The target is BrxF, a P-loop-containing protein of the BREX-3 system from Rhodospirillales. The sequence used here may be one domain of it.

Target sequence: MQDIGVVLQEITDVAGTYHRLLLLVGRVPAETSQCIEAVAAHLDRPVLNLNAELSSALLEVPHRQRQLKAHKVVGDIIDGGPADIVLFDHTDILFSPSLRLDALALLKSLSRNKTVVATWSGTAKDGKLRHAEEWHPEYQSHAIEDIKVITVDQGERWAGRPMLGERLRHEVR

The binding site combines helical surface with neighbouring loops, and the binder is a nanobody of 113 residues.

Starting binder: QVQLQESGGGLVQPGGSLRLSCAASGTILSTYALGWYRQAPGKERELVASIFPSGTIYYAESVEGRFTISRDNVKNTLYLQMNSLKPEDTAMYYCRDFRSDSWGQGTQVTVSS

Computed backbone of the complex, before any changes:
């Protein structure tokens, strides 16, 4: 029942913002993957597996330099994609304790000149974007500021997508 | 240090085919994204096709369905098969390893009736 038209409209809207970033947030990877794959099929754009592409590129980077180089490496991956939009799925490498990255800050910084749509394994609730539990080594929690998020709700098979569009706080707009 | 050498360009008639090759030395092509760019006279370079380590491929809309990017990891070589060539495809073609700011010399493709 879910119409991807809402997601496609948000992609159009985000292109006019300072951080051209849209996050598809959910706890079930299969559902967020289905969402971004449907978007990709409609737009005729590839979905990049960020876990695969970043880990492969980091093989060429000495271990002690990987945290410092990760931003440039993700930028290089984006440059290999379409000029208008890049779609990332399988983004959990950004939470790796060994990289010590601020996942949201990285994605915001790389979405100034090109639209980025990425899946996010976690939740968006009460103005906070989260990954993992507080005691988990991968835990991150961020204020939702200057970005757009859409929560992919497993229980409704997308049937409430814009109900969490209120998470697209007007601070982004 | 990384050296990329393009070859396979030439003069063809509209509707013809060419296969471009890019041989690499000083690097292993399979660990980074690779691409083909083209630059027509008086225009900026544009990305034509990319292939990622995962095997994911991107094509520019102007060439989709006509061009095929591929990689031979044993020969450490990137290819671009160009079919159904049009005059608008006339350009200098360059291969690129996206980790590098370096460009090769390119190979000229000319499509002329």
């Amino acid at each position: 029942m879910q119409d991807i038209g809402v997601v496609l409209q948000e992609i159009t809207d985000v292109a006019g913002t300072y951080h051209r970033l849209l996050l598809l947030v959910g706890r079930v990877p299969a559902e967020t993957s289905q969402c971004i794959e449907a978007v990709a099929a409609h737009l005729d754009r590839p979905v990049l597996n960020l876990n695969a592409e970043l880990s492969s590129a980091l093989l060429e980077v000495p271990h002690r330099q990987r945290q410092l180089k990760a931003h440039k490496v993700v930028g290089d991956i984006i440059d290999g994609g379409p000029a208008d939009i890049v779609l990332f799925d399988h983004t959990d490498i950004l939470f790796s304790p060994s990289l010590r990255l601020d996942a949201l800050a990285l994605l915001k910084s790389l979405s100034r000149n090109k639209t980025v749509v990425a899946t996010w394994s976690g939740t968006a609730k009460d103005g906070k974007l989260r990954h993992a539990e507080e005691w988990h080594p991968e835990y991150q929690s961020h204020a939702i500021e200057d970005i757009k998020v859409i929560t992919v709700d497993q229980g409704e098979r997308w049937a409430g997508r814009p109900m969490l569009g209120e998470r697209l706080r007007h601070e982004v707009r | 240090q990384v050296q990329l050498q393009e070859s396979g360009g030439g003069l063809v008639q509209p509707g013809g085919s060419l296969r471009l090759s890019c041989a690499a030395s000083g690097t292993i092509l399979s660990t980074y994204a690779l691409g083909w760019y083209r630059q027509a006279p008086g225009k900026e370079r544009e990305l034509v096709a990319s292939i990622f380590p995962s095997g994911t491929i991107y094509y520019a809309e102007s060439v989709e369905g006509r061009f095929t990017i591929s990689r031979d990891n044993v020969k450490n070589t990137l290819y671009l098969q160009m079919n159904s060539l049009k005059p608008e495809d006339t350009a200098m073609y360059y291969c690129r390893d996206f980790r590098s700011d370096s460009w090769g010399q390119g190979t000229q493709v000319t499509v002329s009736s």

Residues are numbered sequentially along each chain, not by an antibody scheme. The site includes the target's helical residues E53, S56, E60, D76, D79 and G80, and its loop residues P46, L48, G81 and P82. Each variant is made from the parent sequence, meaning the best design so far, and compared with it. All structures and binding effects are computational predictions, with no experimental measurements behind them.

## Variant 1: position 54

The binder's S54, in CDR2, hydrogen-bonds to target E53. Is S to N at position 54 good or bad for binding?

Very bad, according to the prediction, so the parent sequence stays. The variant cannot be placed reliably on the target, which leaves no contacts to explain why this modest polar edit costs so much.

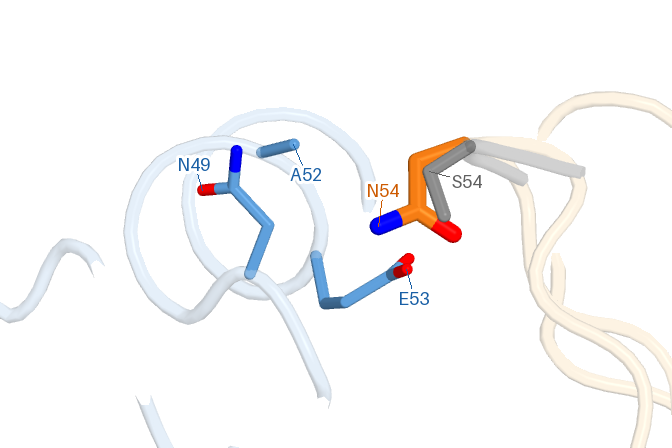
S to N at position 54, laid onto the parent's pose near target N49, A52 and E53, with the old side chain gray, the new one orange and target residues blue. Here and below, any dashes link polar atoms that lie close in one sampled model; the text goes by what most predictions agree on, which may be fewer bonds.

## Variant 2: position 98

In CDR3, F98 rests against target D79 and G80. Does F to L at position 98 give a stronger binder, a weaker binder or no change?

A much weaker predicted binder, and the edit is dropped. L98 touches target D76 and G80 but misses D79. A flat aromatic ring probably covers this stretch of helix better than a branched aliphatic side chain does.

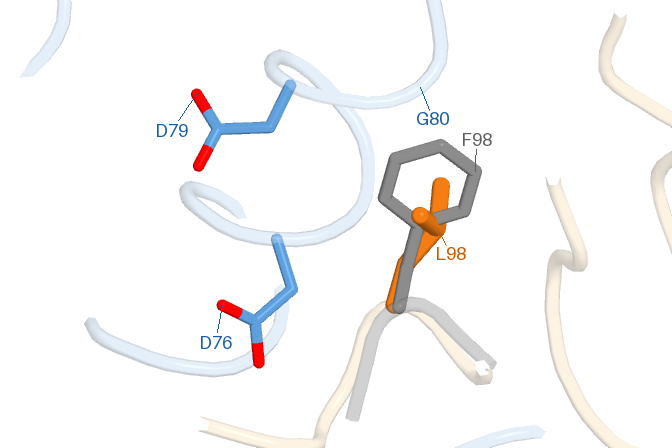
F to L at position 98, with target D76, D79 and G80.

## Variant 3: position 58

Y58 in CDR2 lies against target P46, G81 and P82. Is the variant with Y to L at position 58 predicted to be the better binder?

No, it is predicted to be far worse, and Y58 stays. No dependable pose emerges. Aromatic rings often stack well against prolines, so leucine may be a poor substitute on these loops.

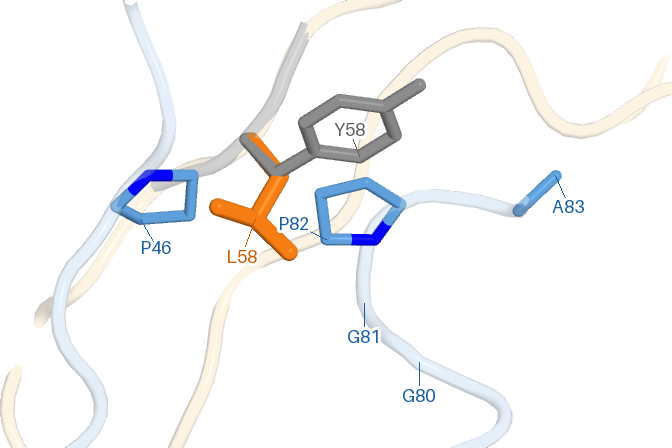
Y to L at position 58, laid onto the parent's pose near target P46, G80, G81, P82 and A83.

## Variant 4: position 54

The binder's S54 still has its hydrogen bond to target E53. How does S to H at position 54 alter the interaction?

It leaves predicted binding about the same, and the edit is not carried forward. H54 packs against target A52 and E53 in place of the hydrogen bond. Binder T56 gains contact with target P46, while binder P53 and Y58 lose target S56 and G81, respectively. The new packing may offset the losses. Since histidine is tolerated, neither bulk nor the loss of serine's bond alone explains the asparagine result.

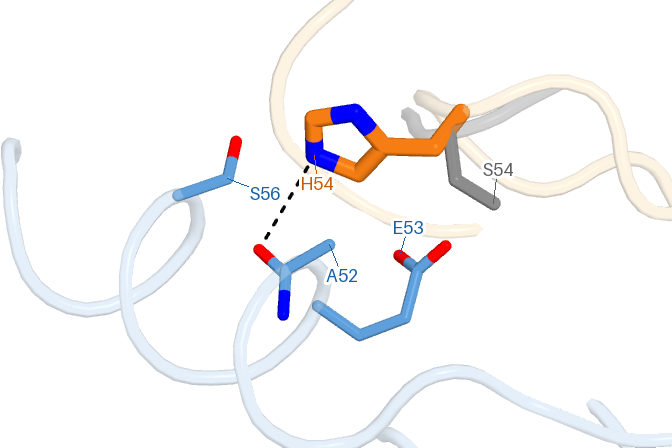
S to H at position 54, with target A52, E53 and S56.

## Variant 5: position 99

R99 in CDR3 forms a salt bridge with target E60. Is R to K at position 99 an improvement over the parent sequence?

No, it is a step backward in predicted binding, so R99 remains. K99 also bridges to target E60, and the contacts therefore do not explain the drop. Arginine's longer reach and broader charged group may matter.

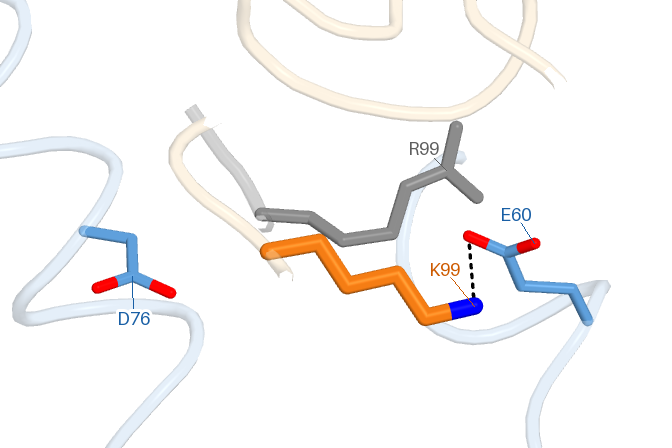
R to K at position 99, with target E60 and D76.

## Variant 6: position 98

The ring of binder F98 covers target D79 and G80. Is F to Y at position 98 good or bad for binding?

Good, by prediction, and this variant becomes the parent sequence. Y98 keeps both contacts and adds target D76. Tyrosine preserves the ring that leucine lacked and appears to cover more of the helix, although no hydrogen bond from its hydroxyl to the target is seen.

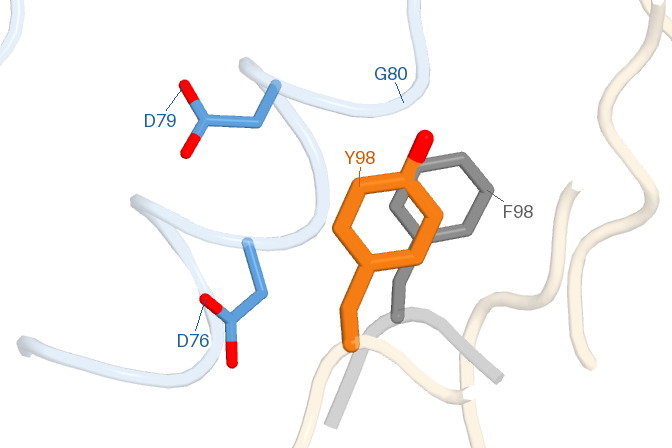
F to Y at position 98, with target D76, D79 and G80.

## Variant 7: position 31

T31 in CDR1 touches target E60 and hydrogen-bonds to it. Where does T to I at position 31 belong: stronger binder, weaker binder or no change?

Weaker by a large predicted margin, so T31 is retained. I31 still touches target E60, but its side chain cannot hydrogen-bond. Neighbouring binder Y32 also loses its packing against target V73 and D76 and its hydrogen bond to D76. A hydrocarbon is likely a poor partner for the carboxylate, and the disturbance seems to spread along CDR1.

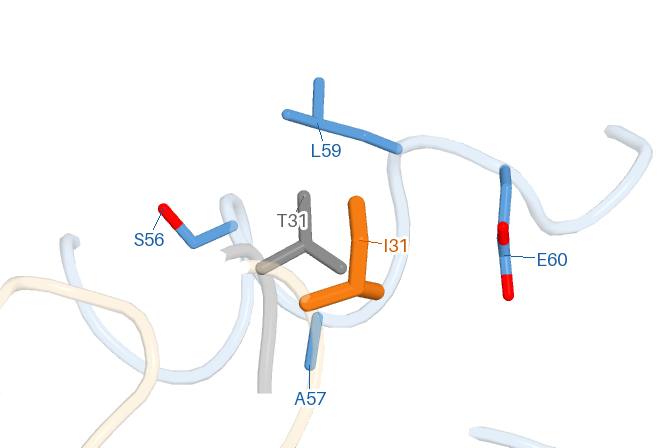
T to I at position 31, with target S56, A57, L59 and E60.

## Variant 8: position 57

I57 in CDR2 only grazes target P46. Is I to T at position 57 predicted to make a better binder?

No, the two are predicted to be comparable, and the parent sequence stands. T57 makes equally faint contact with target P46, which suggests that little depends on this side chain.

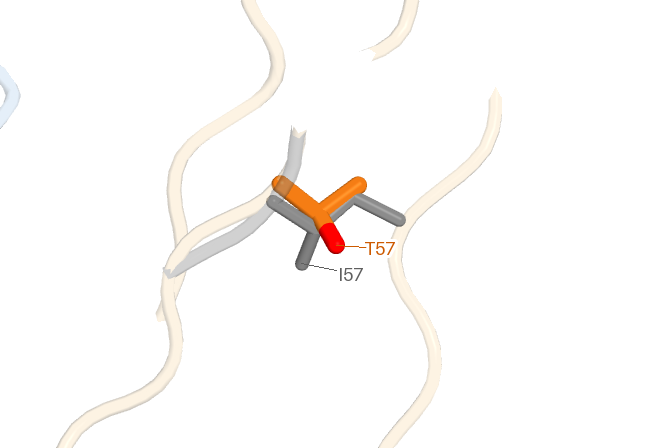
I to T at position 57, with no target residue close enough to be drawn.

## Variant 9: position 29

L29 in CDR1 has no consistent contact with the target. How does L to I at position 29 affect the interaction?

The modelled interaction is essentially unaltered, and the edit is not kept. I29 makes no lasting contact either, and an isomer of leucine probably fills a similar role within the binder.

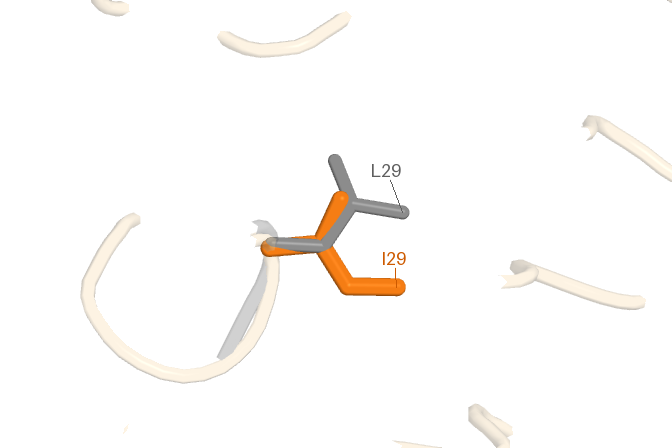
L to I at position 29, with no target residue near enough to show.

## Variant 10: positions 50 and 53

In CDR2, S50 hydrogen-bonds to the backbone of target G80, and P53 sits against target S56. Do S to G at position 50 and P to V at position 53 together improve on the parent sequence?

No, predicted binding takes a large step backward, and both edits are discarded. G50 has no stable contact, while V53 touches target A52, E53 and S56 and makes a backbone hydrogen bond to E53. The pose shifts, bringing new contacts that include a hydrogen bond from binder Y37 to the backbone of target G80. However, binder T31 loses target E60, and binder Y32 loses target A57. Adding glycine and removing proline could both loosen CDR2, but their effects cannot be separated here.

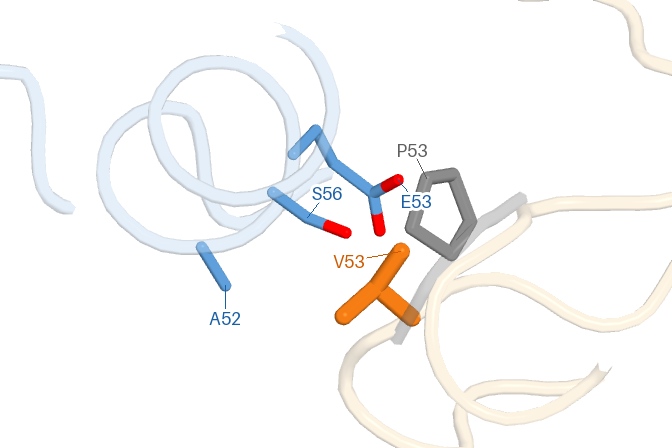
P to V at position 53, with target A52, E53 and S56.

## Variant 11: position 31

Binder T31 packs against target E60 and shares a hydrogen bond with it. Is T to W at position 31 good or bad for binding?

Very bad in the computed comparison, so the parent sequence is unchanged. W31 touches target E60 without the hydrogen bond, and binder R99 loses its salt bridge to the same residue. Binder L47 and T56 lose target G80 and L48, respectively, and binder E61 approaches the like-charged target D44. Together with the isoleucine result, this suggests that position 31 suits a small polar side chain.

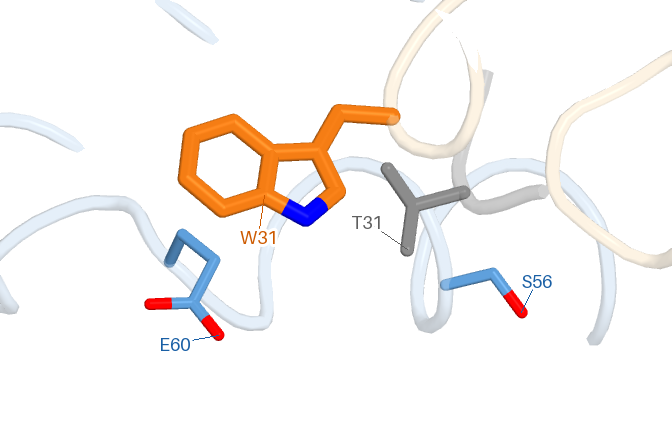
T to W at position 31, with target S56 and E60.

## Variant 12: positions 32 and 53

Y32 in CDR1 contacts target A57, V73 and D76, with a hydrogen bond to D76, while binder P53 meets target S56. Do Y to V at position 32 and P to I at position 53 give a stronger binder, a weaker binder or no change?

A weaker binder is predicted, and neither edit is kept. V32 makes no consistent contact. I53 touches target E53 and S56 and forms a backbone hydrogen bond to E53. Binder R96 and D101 gain salt bridges to target D76 and K72, respectively, but binder T31 loses target E60 and binder Y98 loses target D79. Valine may be too short to replace tyrosine, though either edit could be responsible.

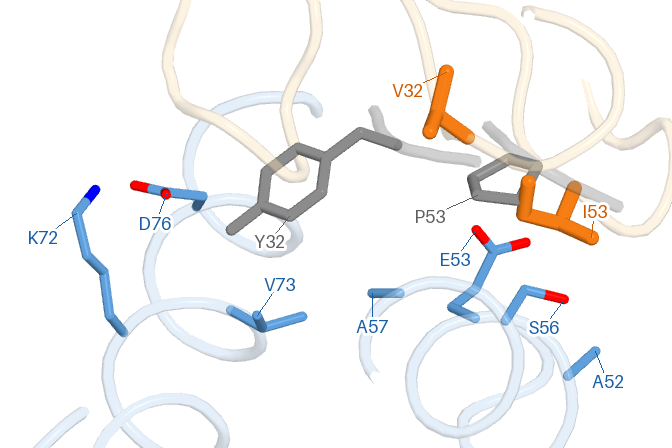
P to I at position 53 and Y to V at position 32, with target residues including E53, S56, A57, V73 and D76.

## Variant 13: position 58

The ring of binder Y58 meets target P46, G81 and P82. Is the variant with Y to V at position 58 predicted to bind better?

No, it is predicted to be much worse and is set aside. The binder adopts a different pose, in which V58 has no stable contact. With leucine also faring badly, the tyrosine appears to anchor the binder on the target's prolines.

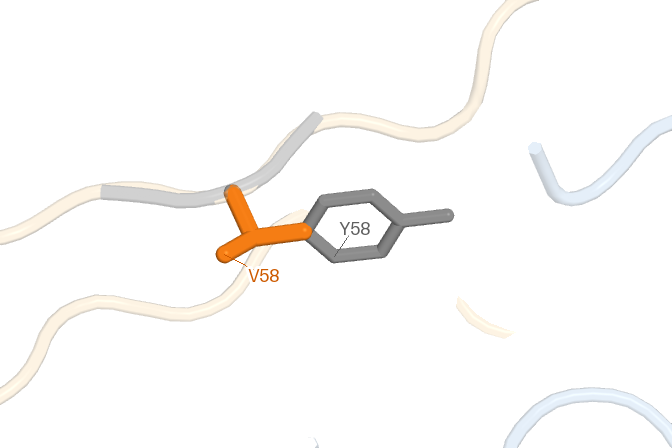
Y to V at position 58, with the old binder laid onto the new pose and no target residue close enough to be drawn.

## Variant 14: positions 33 and 98

A33 in CDR1 makes no lasting target contact, and binder Y98 covers target D76, D79 and G80. How do A to T at position 33 and Y to F at position 98 alter the interaction?

The predicted interaction is enhanced, and this variant becomes the parent sequence. T33 lightly brushes target D76, I77 and G80, and F98 keeps the tyrosine's contacts. The pose shifts, so that binder P53 gains target E53 and A57, and binder S54 gains target A52. Binder T56 loses target L48, and binder R99 loses its salt bridge to target E60.

Restoring F98 leaves T33 as the only difference from the starting binder, so the predicted gain over the start belongs to that edit. Since its own contacts are faint, threonine may work by adjusting how the binder sits.

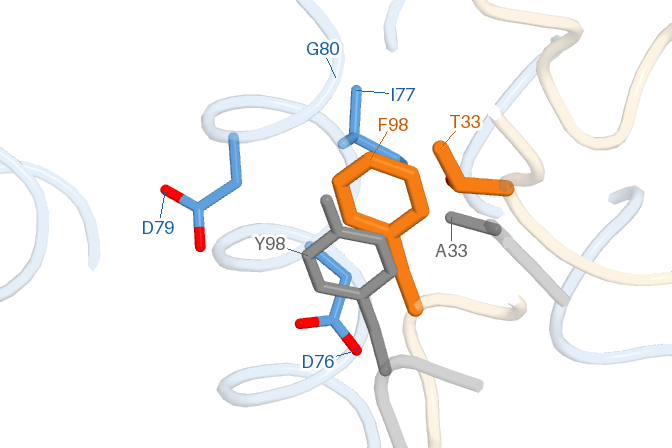
Y to F at position 98 and A to T at position 33, with target D76, I77, D79 and G80.

## Variant 15: position 53

Binder P53 now nestles against target E53, S56 and A57. Is P to R at position 53 an improvement over the parent sequence?

No, it is a major step backward in predicted binding, and proline stays. R53 touches target S56 and makes a backbone hydrogen bond to target E53, but forms no salt bridge. The pose shifts and restores the contacts of binder T56 with target L48 and binder R99 with target E60. Meanwhile, binder T31, Y32 and S50 lose their packing against target E60, V73 and G80, respectively. Compact, rigid proline probably fits this helix better than a long, flexible side chain.

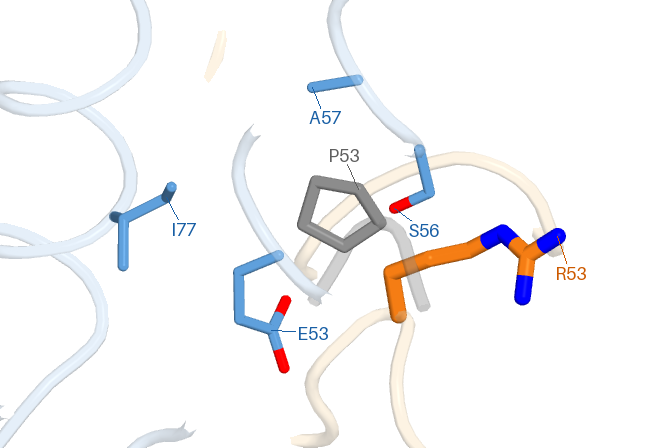
P to R at position 53, with target E53, S56, A57 and I77.

## What this target wants from a binder

The best design overall is variant 14, which is predicted to bind better than the start and differs from it only by A to T at position 33.

Final binder: QVQLQESGGGLVQPGGSLRLSCAASGTILSTYTLGWYRQAPGKERELVASIFPSGTIYYAESVEGRFTISRDNVKNTLYLQMNSLKPEDTAMYYCRDFRSDSWGQGTQVTVSS

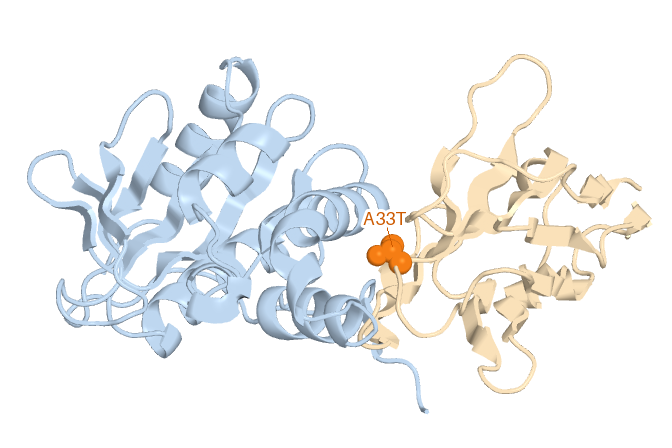
The final complex, with the target pale blue, the binder pale orange and the side chain from A to T at position 33 shown as orange spheres.

The predictions favor an interface carried by aromatic side chains. Binder Y58 lies on target P46, G81 and P82, and F or Y at position 98 covers target D76, D79 and G80. Binder Y32 meets target V73 and D76, and binder F52 meets target L48, E53, I77 and G80, although neither position is tested on its own.

Around these rings, the predictions favor compact binder residues: T31 beside target E60, T33 near target I77, S50 bonded to the backbone of target G80, and P53 against the helix at target S56. Binder position 54 accepts serine or histidine but not asparagine, and position 99 does better with arginine than lysine, even though its salt bridge is absent from the final design. The edits tried at positions 29 and 57 make little difference.

The edits to avoid, on these predictions, are aliphatic replacements for the rings at 58 and 98, larger hydrophobic side chains at 31, and replacement of the proline at 53, where only arginine is tested alone. Although the site is rich in acidic residues, a close fit appears to count for more than added positive charge or extra salt bridges.